# Designing a minibinder against a bacterial Rhs-family protein

The binder covers a surface of this Rhs-family protein where short helices meet loops. Small side chains line one part of it, and arginines and a lysine give another a positive charge.

Target sequence: MSLKGGINLYAYAPNPLSWIDPLGLANRPNNGKYNIFHDYSLDPKYKYSSDGVQFNRANTDFINRMNSNPSFRRDMLGRHPALGDWLKNPNKALSPPDLTWHHHEDVNRLVLVDRIDHADNQGLYHPTGKGGRDMWGGGELGRRGKLDGVTGKPRGRRCG

Starting binder, 64 residues with three helices: QPPPPAQPAPEEEEFLRENLEAFMQVMPEAAAVQSLEALFRAFYGDDPEDMRDFFALLRRLLAQ

Folding the sequences together gives this model.
């Protein structure tokens, strides 16, 4: 997939999906919209925590939903087959295969989106010019675990 | 007796413990430790002070 560089899924909008999917957005760039495969509300105590901590929580929620909702799991596996092997031994600190956790501009909101679409359409995913990590999550310092997860103040020593 | 050393953030210790346990279910401890170290470097960087703190925390987790 990554070896096909320059192929933009935006140009792909097959007719059979448009009337069943009112947005016509099955894993493609859209006219100002993108597909959200899972929508996670981050507990405020992790607001300024590292990406690893936040993704661990988001992936736990996503996996729980797939394990408890056969219809949802079947749909996700159909769209993203690599999730099948991932579910057997997930690395919860990283985004799932072919997907990525996007820090939405809404506070404490993480949305699971298509990795290629996200990479190819940065302006679409950042309507304010900044991602949520920068807007509400403490920026690069938060991302790297340098801030207290609740308060956003610089952390003291982790362990002596 | 002196006060205990500064503790890691609860969510950070939870994160590391959960991932170490998951790695150890599918690989030997040495490989799990290497995987956890790689994970920590990916999110927290490899600043020497942070890595020293990581290894101190790791020793505590393995003693449990």
């Amino acid at each position: 997939m990554s070896l096909k560089g320059g192929i933009n899924l935006y140009a792909y909008a097959p007719n059979p999906l448009s009337w069943i999917d009112p947005l016509g957005l099955a894993n493609r760039p859209n006219n100002g919209k993108y597909n959200i495969f899972h929508d996670y509300s981050l507990d405020p105590k992790y607001k300024y925590s590292s990406d690893g901590v936040q993704f661990n929580r988001a992936n736990t929620d996503f996996i729980n939903r797939m394990n408890s909702n056969p219809s949802f799991r079947r749909d996700m596996l159909g769209r993203h087959p690599a999730l099948g092997d991932w579910l057997k031994n997930p690395n919860k600190a990283l985004s799932p295969p072919d997907l990525t956790w996007h820090h939405h501009e809404d506070v404490n909101r993480l949305v699971l989106v298509d990795r290629i679409d996200h990479a190819d359409n940065q302006g679409l995913y950042h309507p304010t010019g900044k991602g949520g990590r920068d807007m509400w999550g403490g920026g690069e310092l938060g991302r790297r675990g340098k801030l207290d997860g609740v308060t956003g103040k610089p952390r003291g020593r982790r362990c002596g | 007796q002196p006060p205990p050393p500064a503790q890691p953030a609860p969510e950070e210790e939870e994160f590391l413990r959960e991932n170490l346990e998951a790695f150890m279910q599918v690989m030997p401890e040495a490989a799990a430790v290497q995987s956890l170290e790689a994970l920590f470097r990916a999110f927290y960087g490899d600043d020497p002070e942070d890595m020293r703190d990581f290894f101190a925390l790791l020793r505590r987790l393995l003693a449990q």

All complexes here are computer models, and the outcomes drawn from them are predictions, not measurements. Each trial changes the parent sequence, meaning the best binder so far. Residues belong to the binder unless identified as the target's.

## Trial 1

Problem: How does Tyr44Phe/Arg52Glu alter the interaction with the target?

Solution: The predicted interaction is diminished. Tyr44, in helix 2, hydrogen-bonds to target Ser50, and phenylalanine lacks its hydroxyl. Glu52 could relieve repulsion with target Arg157, but the variant cannot be placed reliably.

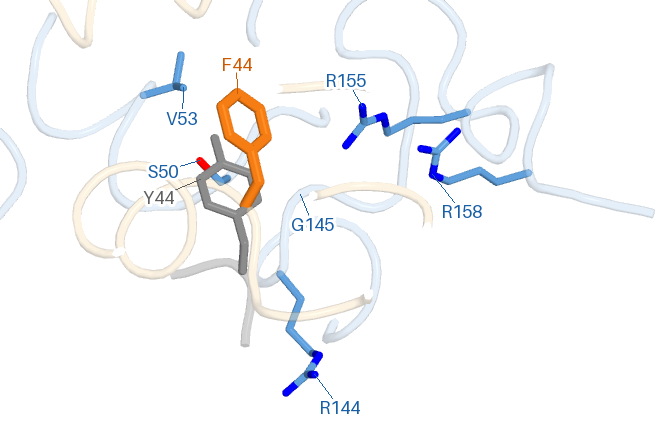
Tyr44Phe near target Ser50, Arg144 and Gly145, with the old side chain gray, the new one orange and target residues blue. The close-ups each come from a single predicted structure, whose polar contacts are dashed; the discussion ignores those that don't recur across predictions.

## Trial 2

Problem: Would swapping the parent sequence for Ala42His/Asp50Glu improve our hit?

Solution: Yes, a large predicted improvement. In helix 3, the longer Glu50 keeps the salt bridge to target Lys146 and also reaches target Arg157. His42 grazes target Leu94, whereas alanine has no steady contact. Neither change can be credited alone, and both are carried forward.

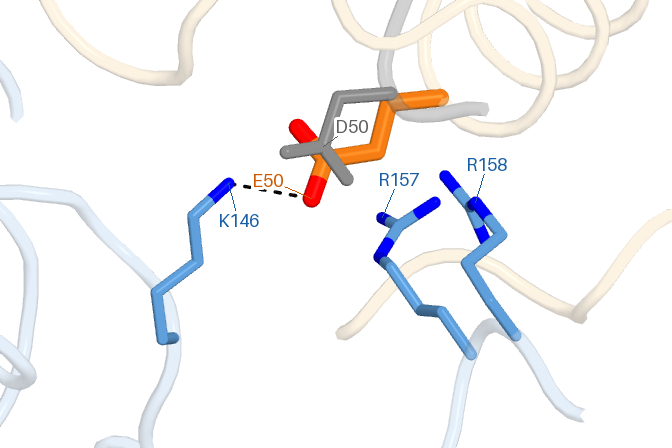
Asp50Glu near target Lys146, Arg157 and Arg158.

## Trial 3

Problem: Where does Pro8Lys/Phe15Asp land relative to the parent sequence?

Solution: Far below it in the predictions, with no dependable pose. Pro8 has no regular partner, but Phe15, in helix 1, lies against target Gly52, Val53, Asn56 and Ala93. Replacing that ring with a small, charged group is probably the costlier change.

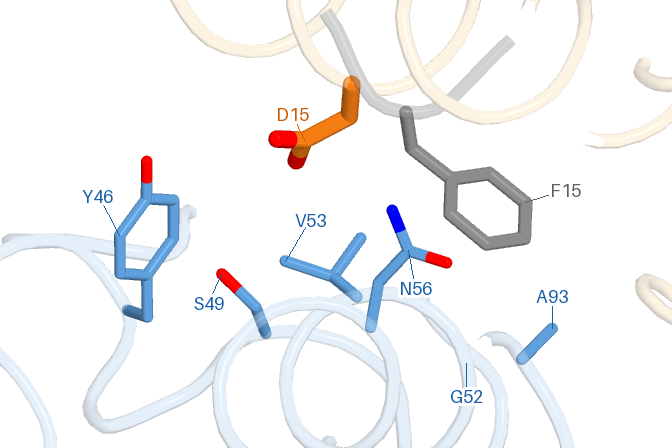
Phe15Asp overlaid on the parent's pose, near target Gly52, Val53, Asn56 and Ala93.

## Trial 4

Problem: Is Ala56Glu harmful or helpful to the complex?

Solution: Very harmful, the model predicts. Ala56, in helix 3, makes no lasting target contact, and the variant's placement is uncertain, so contacts do not explain the loss.

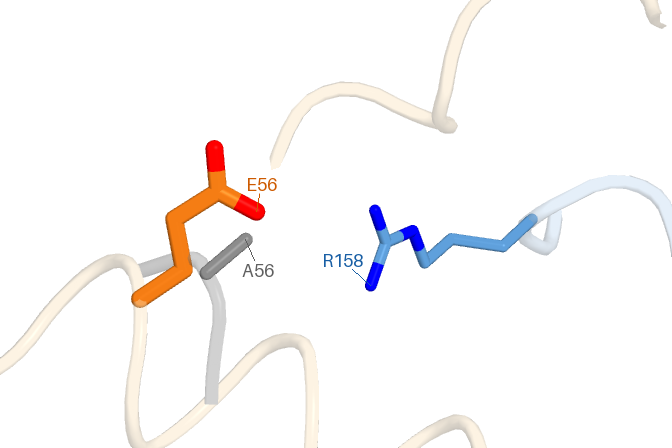
Ala56Glu near target Arg158.

## Trial 5

Problem: Would Pro8Leu make a stronger or a weaker candidate?

Solution: Stronger, by prediction, and it joins the parent sequence. Neither residue steadily touches the target from this N-terminal loop. Elsewhere, Ala22 and Phe23 meet target Pro90 and Asn19 bonds to the target's Lys92 backbone, while helix 2 loses some contacts. Removing the rigid proline may let the binder settle differently.

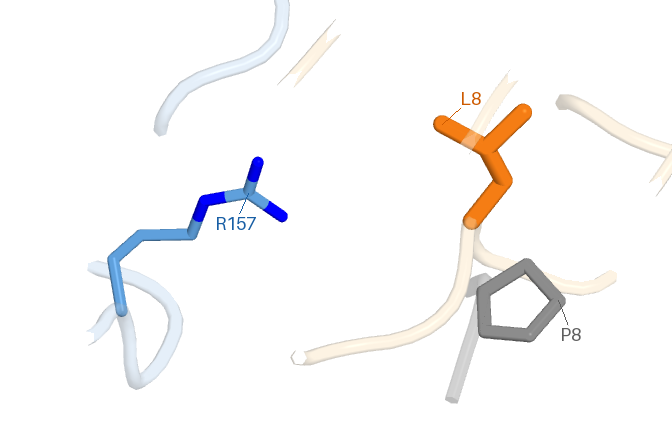
Pro8Leu near target Arg157.

## Trial 6

Problem: Asn19Gln: good idea or bad idea for binding?

Solution: Good idea; predicted affinity rises, and the change is kept. Asn19, in helix 1, hydrogen-bonds to target Asn56 and the target's Lys92 backbone. Glutamine gives up the first bond, keeps the second, and adds a bond to the target's Pro90 backbone while resting against target Asn91. Its extra reach seems to suit this loop.

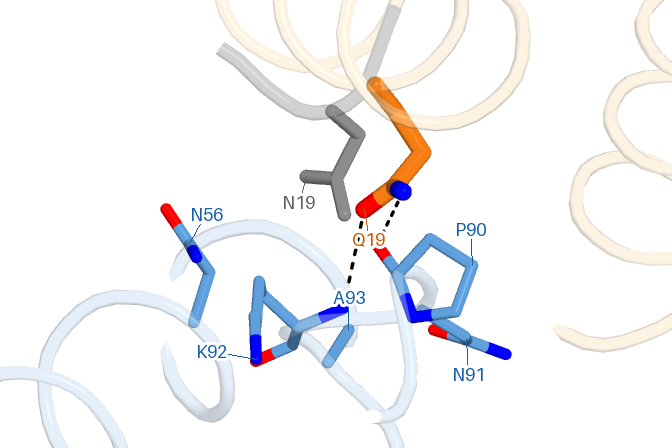
Asn19Gln near target Asn56, Pro90, Asn91 and Lys92.

## Trial 7

Problem: What does Phe43Leu/Tyr44Phe do to the interaction?

Solution: The modelled interaction is greatly diminished. Phe43, in helix 2, covers target Asp51, Gly52 and Ala93, of which the smaller leucine retains only the glycine. Phe44 still lies against target Ser50 but loses the hydrogen bond. Either loss could contribute.

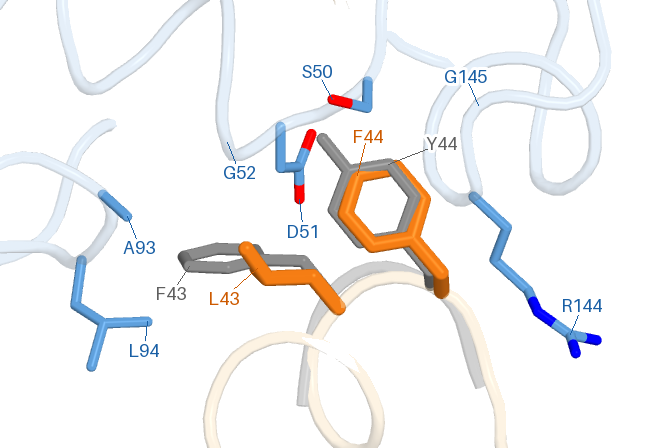
Phe43Leu/Tyr44Phe near target Ser50, Asp51, Gly52 and Ala93.

## Trial 8

Problem: Would adopting Ala6Pro/Phe43Met improve our hit?

Solution: No, a major predicted setback. Pro6 gains a backbone hydrogen bond to target Arg155, but Met43 holds only target Asp51, and Gln19 loses target Asn91 and Lys92. A flexible chain may replace the flat ring poorly, although the proline could share the blame.

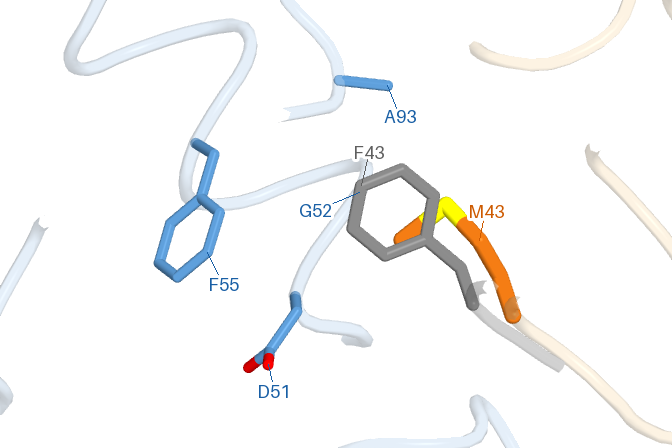
Phe43Met near target Asp51, Gly52, Phe55 and Ala93.

## Trial 9

Problem: Where does Leu39Ala/Tyr44Phe rank against the parent sequence?

Solution: Far below it, as computed, and without a trustworthy pose. Leu39 only brushes target Asn91, whereas Tyr44 bonds to target Ser50. The missing hydroxyl is a plausible cause, though shrinking Leu39 might also unsettle helix 2.

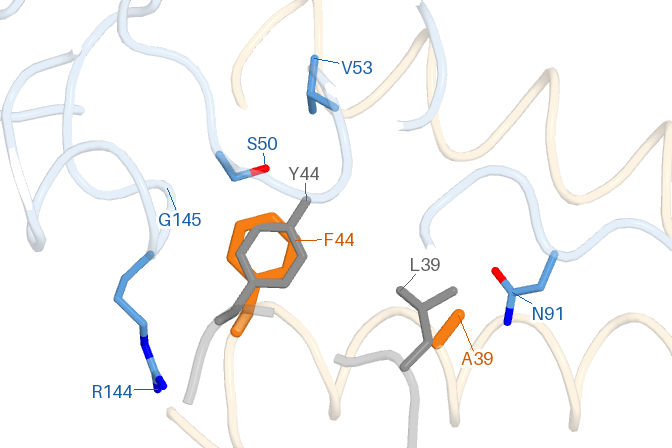
Leu39Ala/Tyr44Phe near target Ser50, Asn91 and Gly145.

## Trial 10

Problem: Does Glu11Asp help or harm the complex?

Solution: Neither; it is predicted to be roughly neutral, so Glu11 stays. The shorter acid in helix 1 keeps its contact with target Tyr46 and its hydrogen bond to target Ser49. The lost contacts with target Val53 and Gly149 appear dispensable.

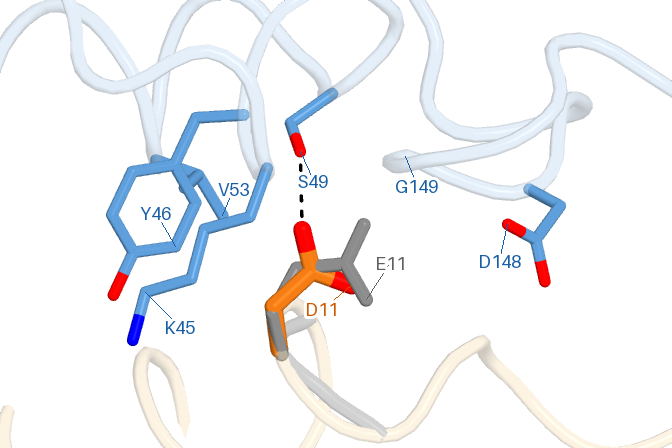
Glu11Asp near target Tyr46, Ser49, Val53 and Gly149.

## Trial 11

Problem: Is Gln7Arg/Tyr44Gln a stronger or a weaker candidate?

Solution: Much weaker in the model, which finds no convincing pose. Glutamine can hydrogen-bond but probably cannot reproduce the tyrosine ring's fit against target Ser50 and Gly145. Arg7 may also be repelled by target Arg155, which Gln7 skims.

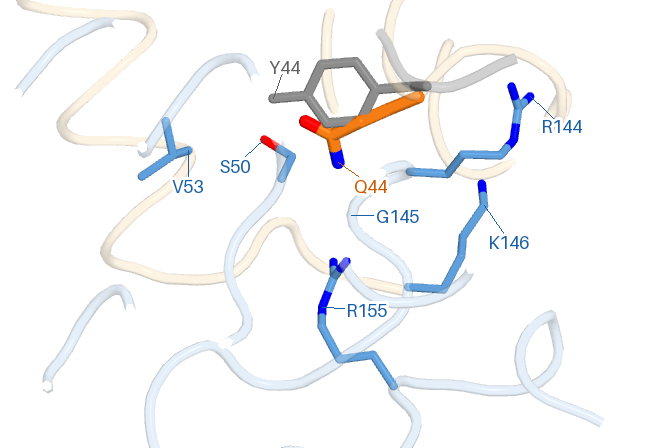
Tyr44Gln near target Ser50, Arg144 and Gly145.

## Trial 12

Problem: Tyr44Phe/Arg52Glu on the current parent sequence: good idea or bad?

Solution: Bad idea; predicted binding drops sharply. Glu52 turns a like-charge encounter with target Arg157 into a salt bridge, but Phe44 loses the hydrogen bond to target Ser50. The charge pairing apparently cannot compensate.

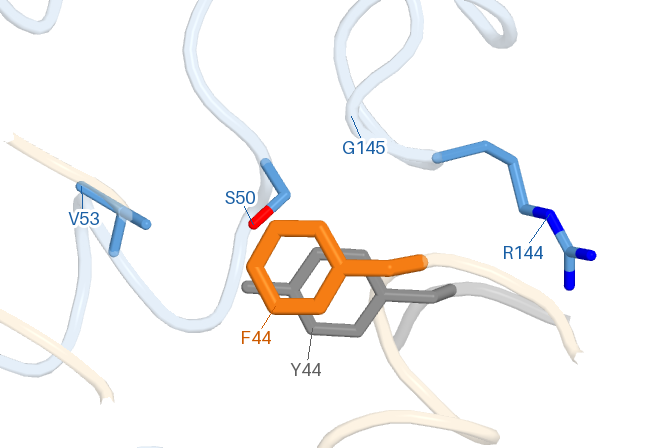
Tyr44Phe near target Ser50, Val53, Arg144 and Gly145.

## Trial 13

Problem: How does Tyr44Phe alone alter the interaction?

Solution: The predicted interaction is greatly diminished. The ring still meets target Ser50 and Gly145, but the bond to that serine disappears, and a backbone bond shifts from target Arg144 to target Lys146. Gln19 also loses contacts. Since only the hydroxyl is removed, this group probably helps hold the binder in position.

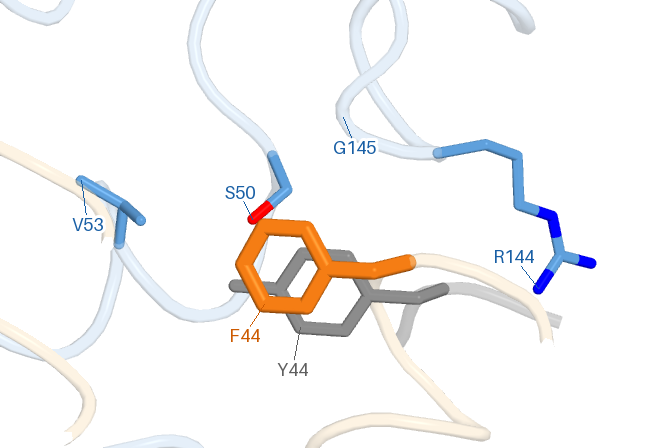
Tyr44Phe beside target Ser50, Arg144 and Gly145.

## Trial 14

Problem: Would switching to Leu8Tyr improve our hit?

Solution: No, it is predicted to be a lateral move, and Leu8 stays. Both side chains lightly touch target Gly145 and Arg155, and tyrosine also grazes target Lys146. Being free of proline may matter more here than a particular fit.

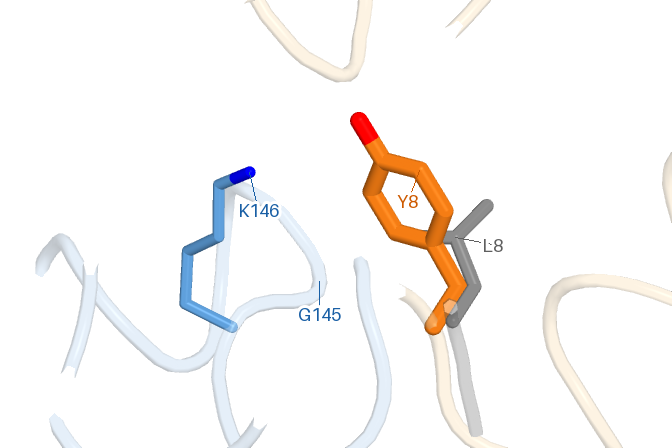
Leu8Tyr near target Gly145 and Lys146.

## Trial 15

Problem: Where does Leu20Phe/Glu50Asp land relative to the parent sequence?

Solution: On par in the predictions, so the parent stands. Position 20 has no steady target contact either way. Asp50 keeps the salt bridge to target Lys146 but loses one to target Arg144. This tolerance hints that His42 contributes in trial 2, though neither trial isolates it.

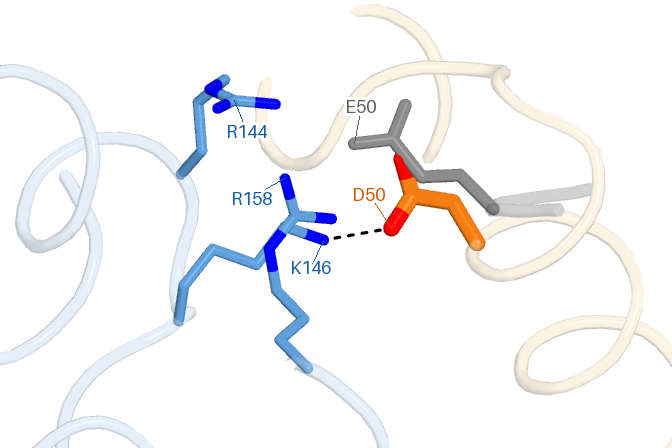
Glu50Asp near target Arg144, Lys146 and Arg158.

## Trial 16

Problem: Is Phe15Tyr/Asp47Leu harmful or helpful?

Solution: Very harmful, by prediction, leaving the pose unresolved. An added hydroxyl may crowd the spot where Phe15 meets target Gly52, Val53, Asn56 and Ala93. Alternatively, losing the loop's Asp47 near target Arg144 may remove a useful attraction.

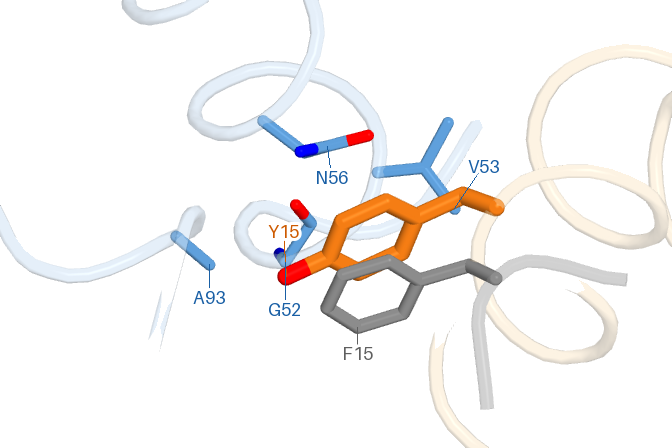
Phe15Tyr overlaid on the parent's pose, near target Gly52, Val53, Asn56 and Ala93.

## Trial 17

Problem: Would Glu12Tyr give a stronger or a weaker binder?

Solution: Much weaker, the model suggests, with no reliable placement. Glu12, in helix 1, hydrogen-bonds to both the backbone and side chain of target Ser50 and touches target Val53. A bulky ring presumably cannot replace the carboxylate in that arrangement.

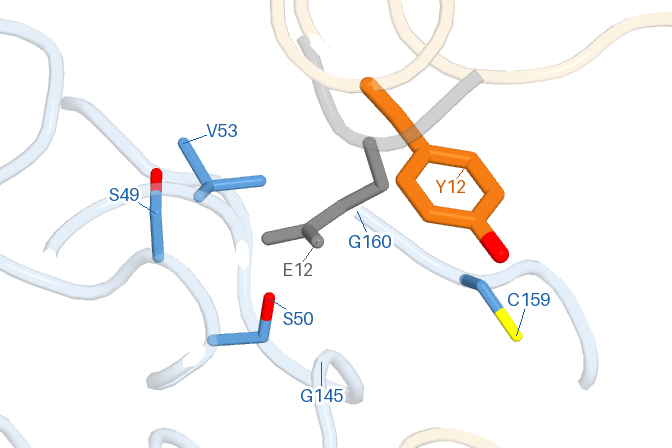
Glu12Tyr near target Ser49, Ser50 and Val53.

## Trial 18

Problem: Leu39Asn/Tyr44Asp: good idea or bad idea for binding?

Solution: Bad idea; expected binding falls steeply, and no clear pose emerges. Aspartate is probably too short to replace Tyr44 against target Ser50 and Gly145. Asparagine, a poor helix former, may also weaken helix 2.

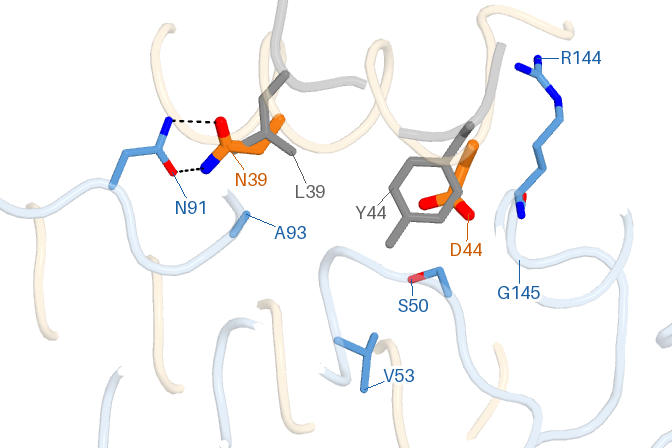
Leu39Asn/Tyr44Asp near target Ser50, Asn91 and Gly145.

## The best design and what the target wants

The top-ranked variant carries Pro8Leu/Asn19Gln/Ala42His/Asp50Glu and is predicted to bind far better than the start.

Its sequence: QPPPPAQLAPEEEEFLREQLEAFMQVMPEAAAVQSLEALFRHFYGDDPEEMRDFFALLRRLLAQ

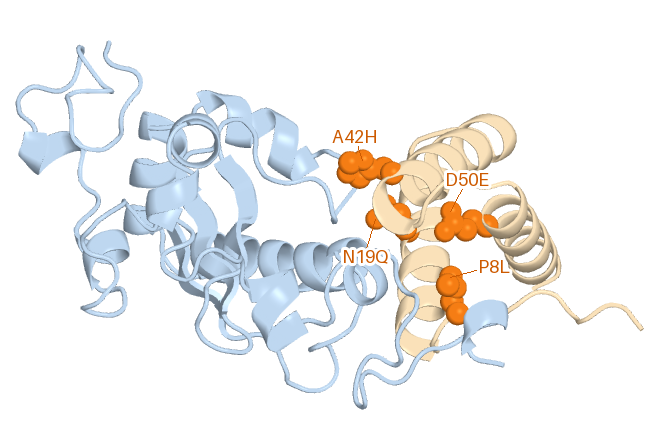
The whole complex, with the target pale blue, the binder pale orange and side chains differing from the start as orange spheres.

The predictions favor hydrogen bonds to target Ser50 from Glu12 and Tyr44, together with phenylalanines at 15 and 43 over target Gly52 and Ala93. Single changes support the first pair, while the case for the phenylalanines rests on double changes. Glutamine is preferred to asparagine at 19, where it reaches the target's Pro90 to Lys92 loop.

Glu49, Glu50 and Asp53 complement the target's Arg144, Lys146 and Arg157. Either acid appears acceptable at 11 and 50, and leucine or tyrosine serves at 8. His42 is worth retaining, although its role is unclear.

The models argue against glutamate at 56, tyrosine at 12 and, more tentatively, replacing Phe15 or Phe43. Most consistently, they disfavor losing Tyr44, even just its hydroxyl.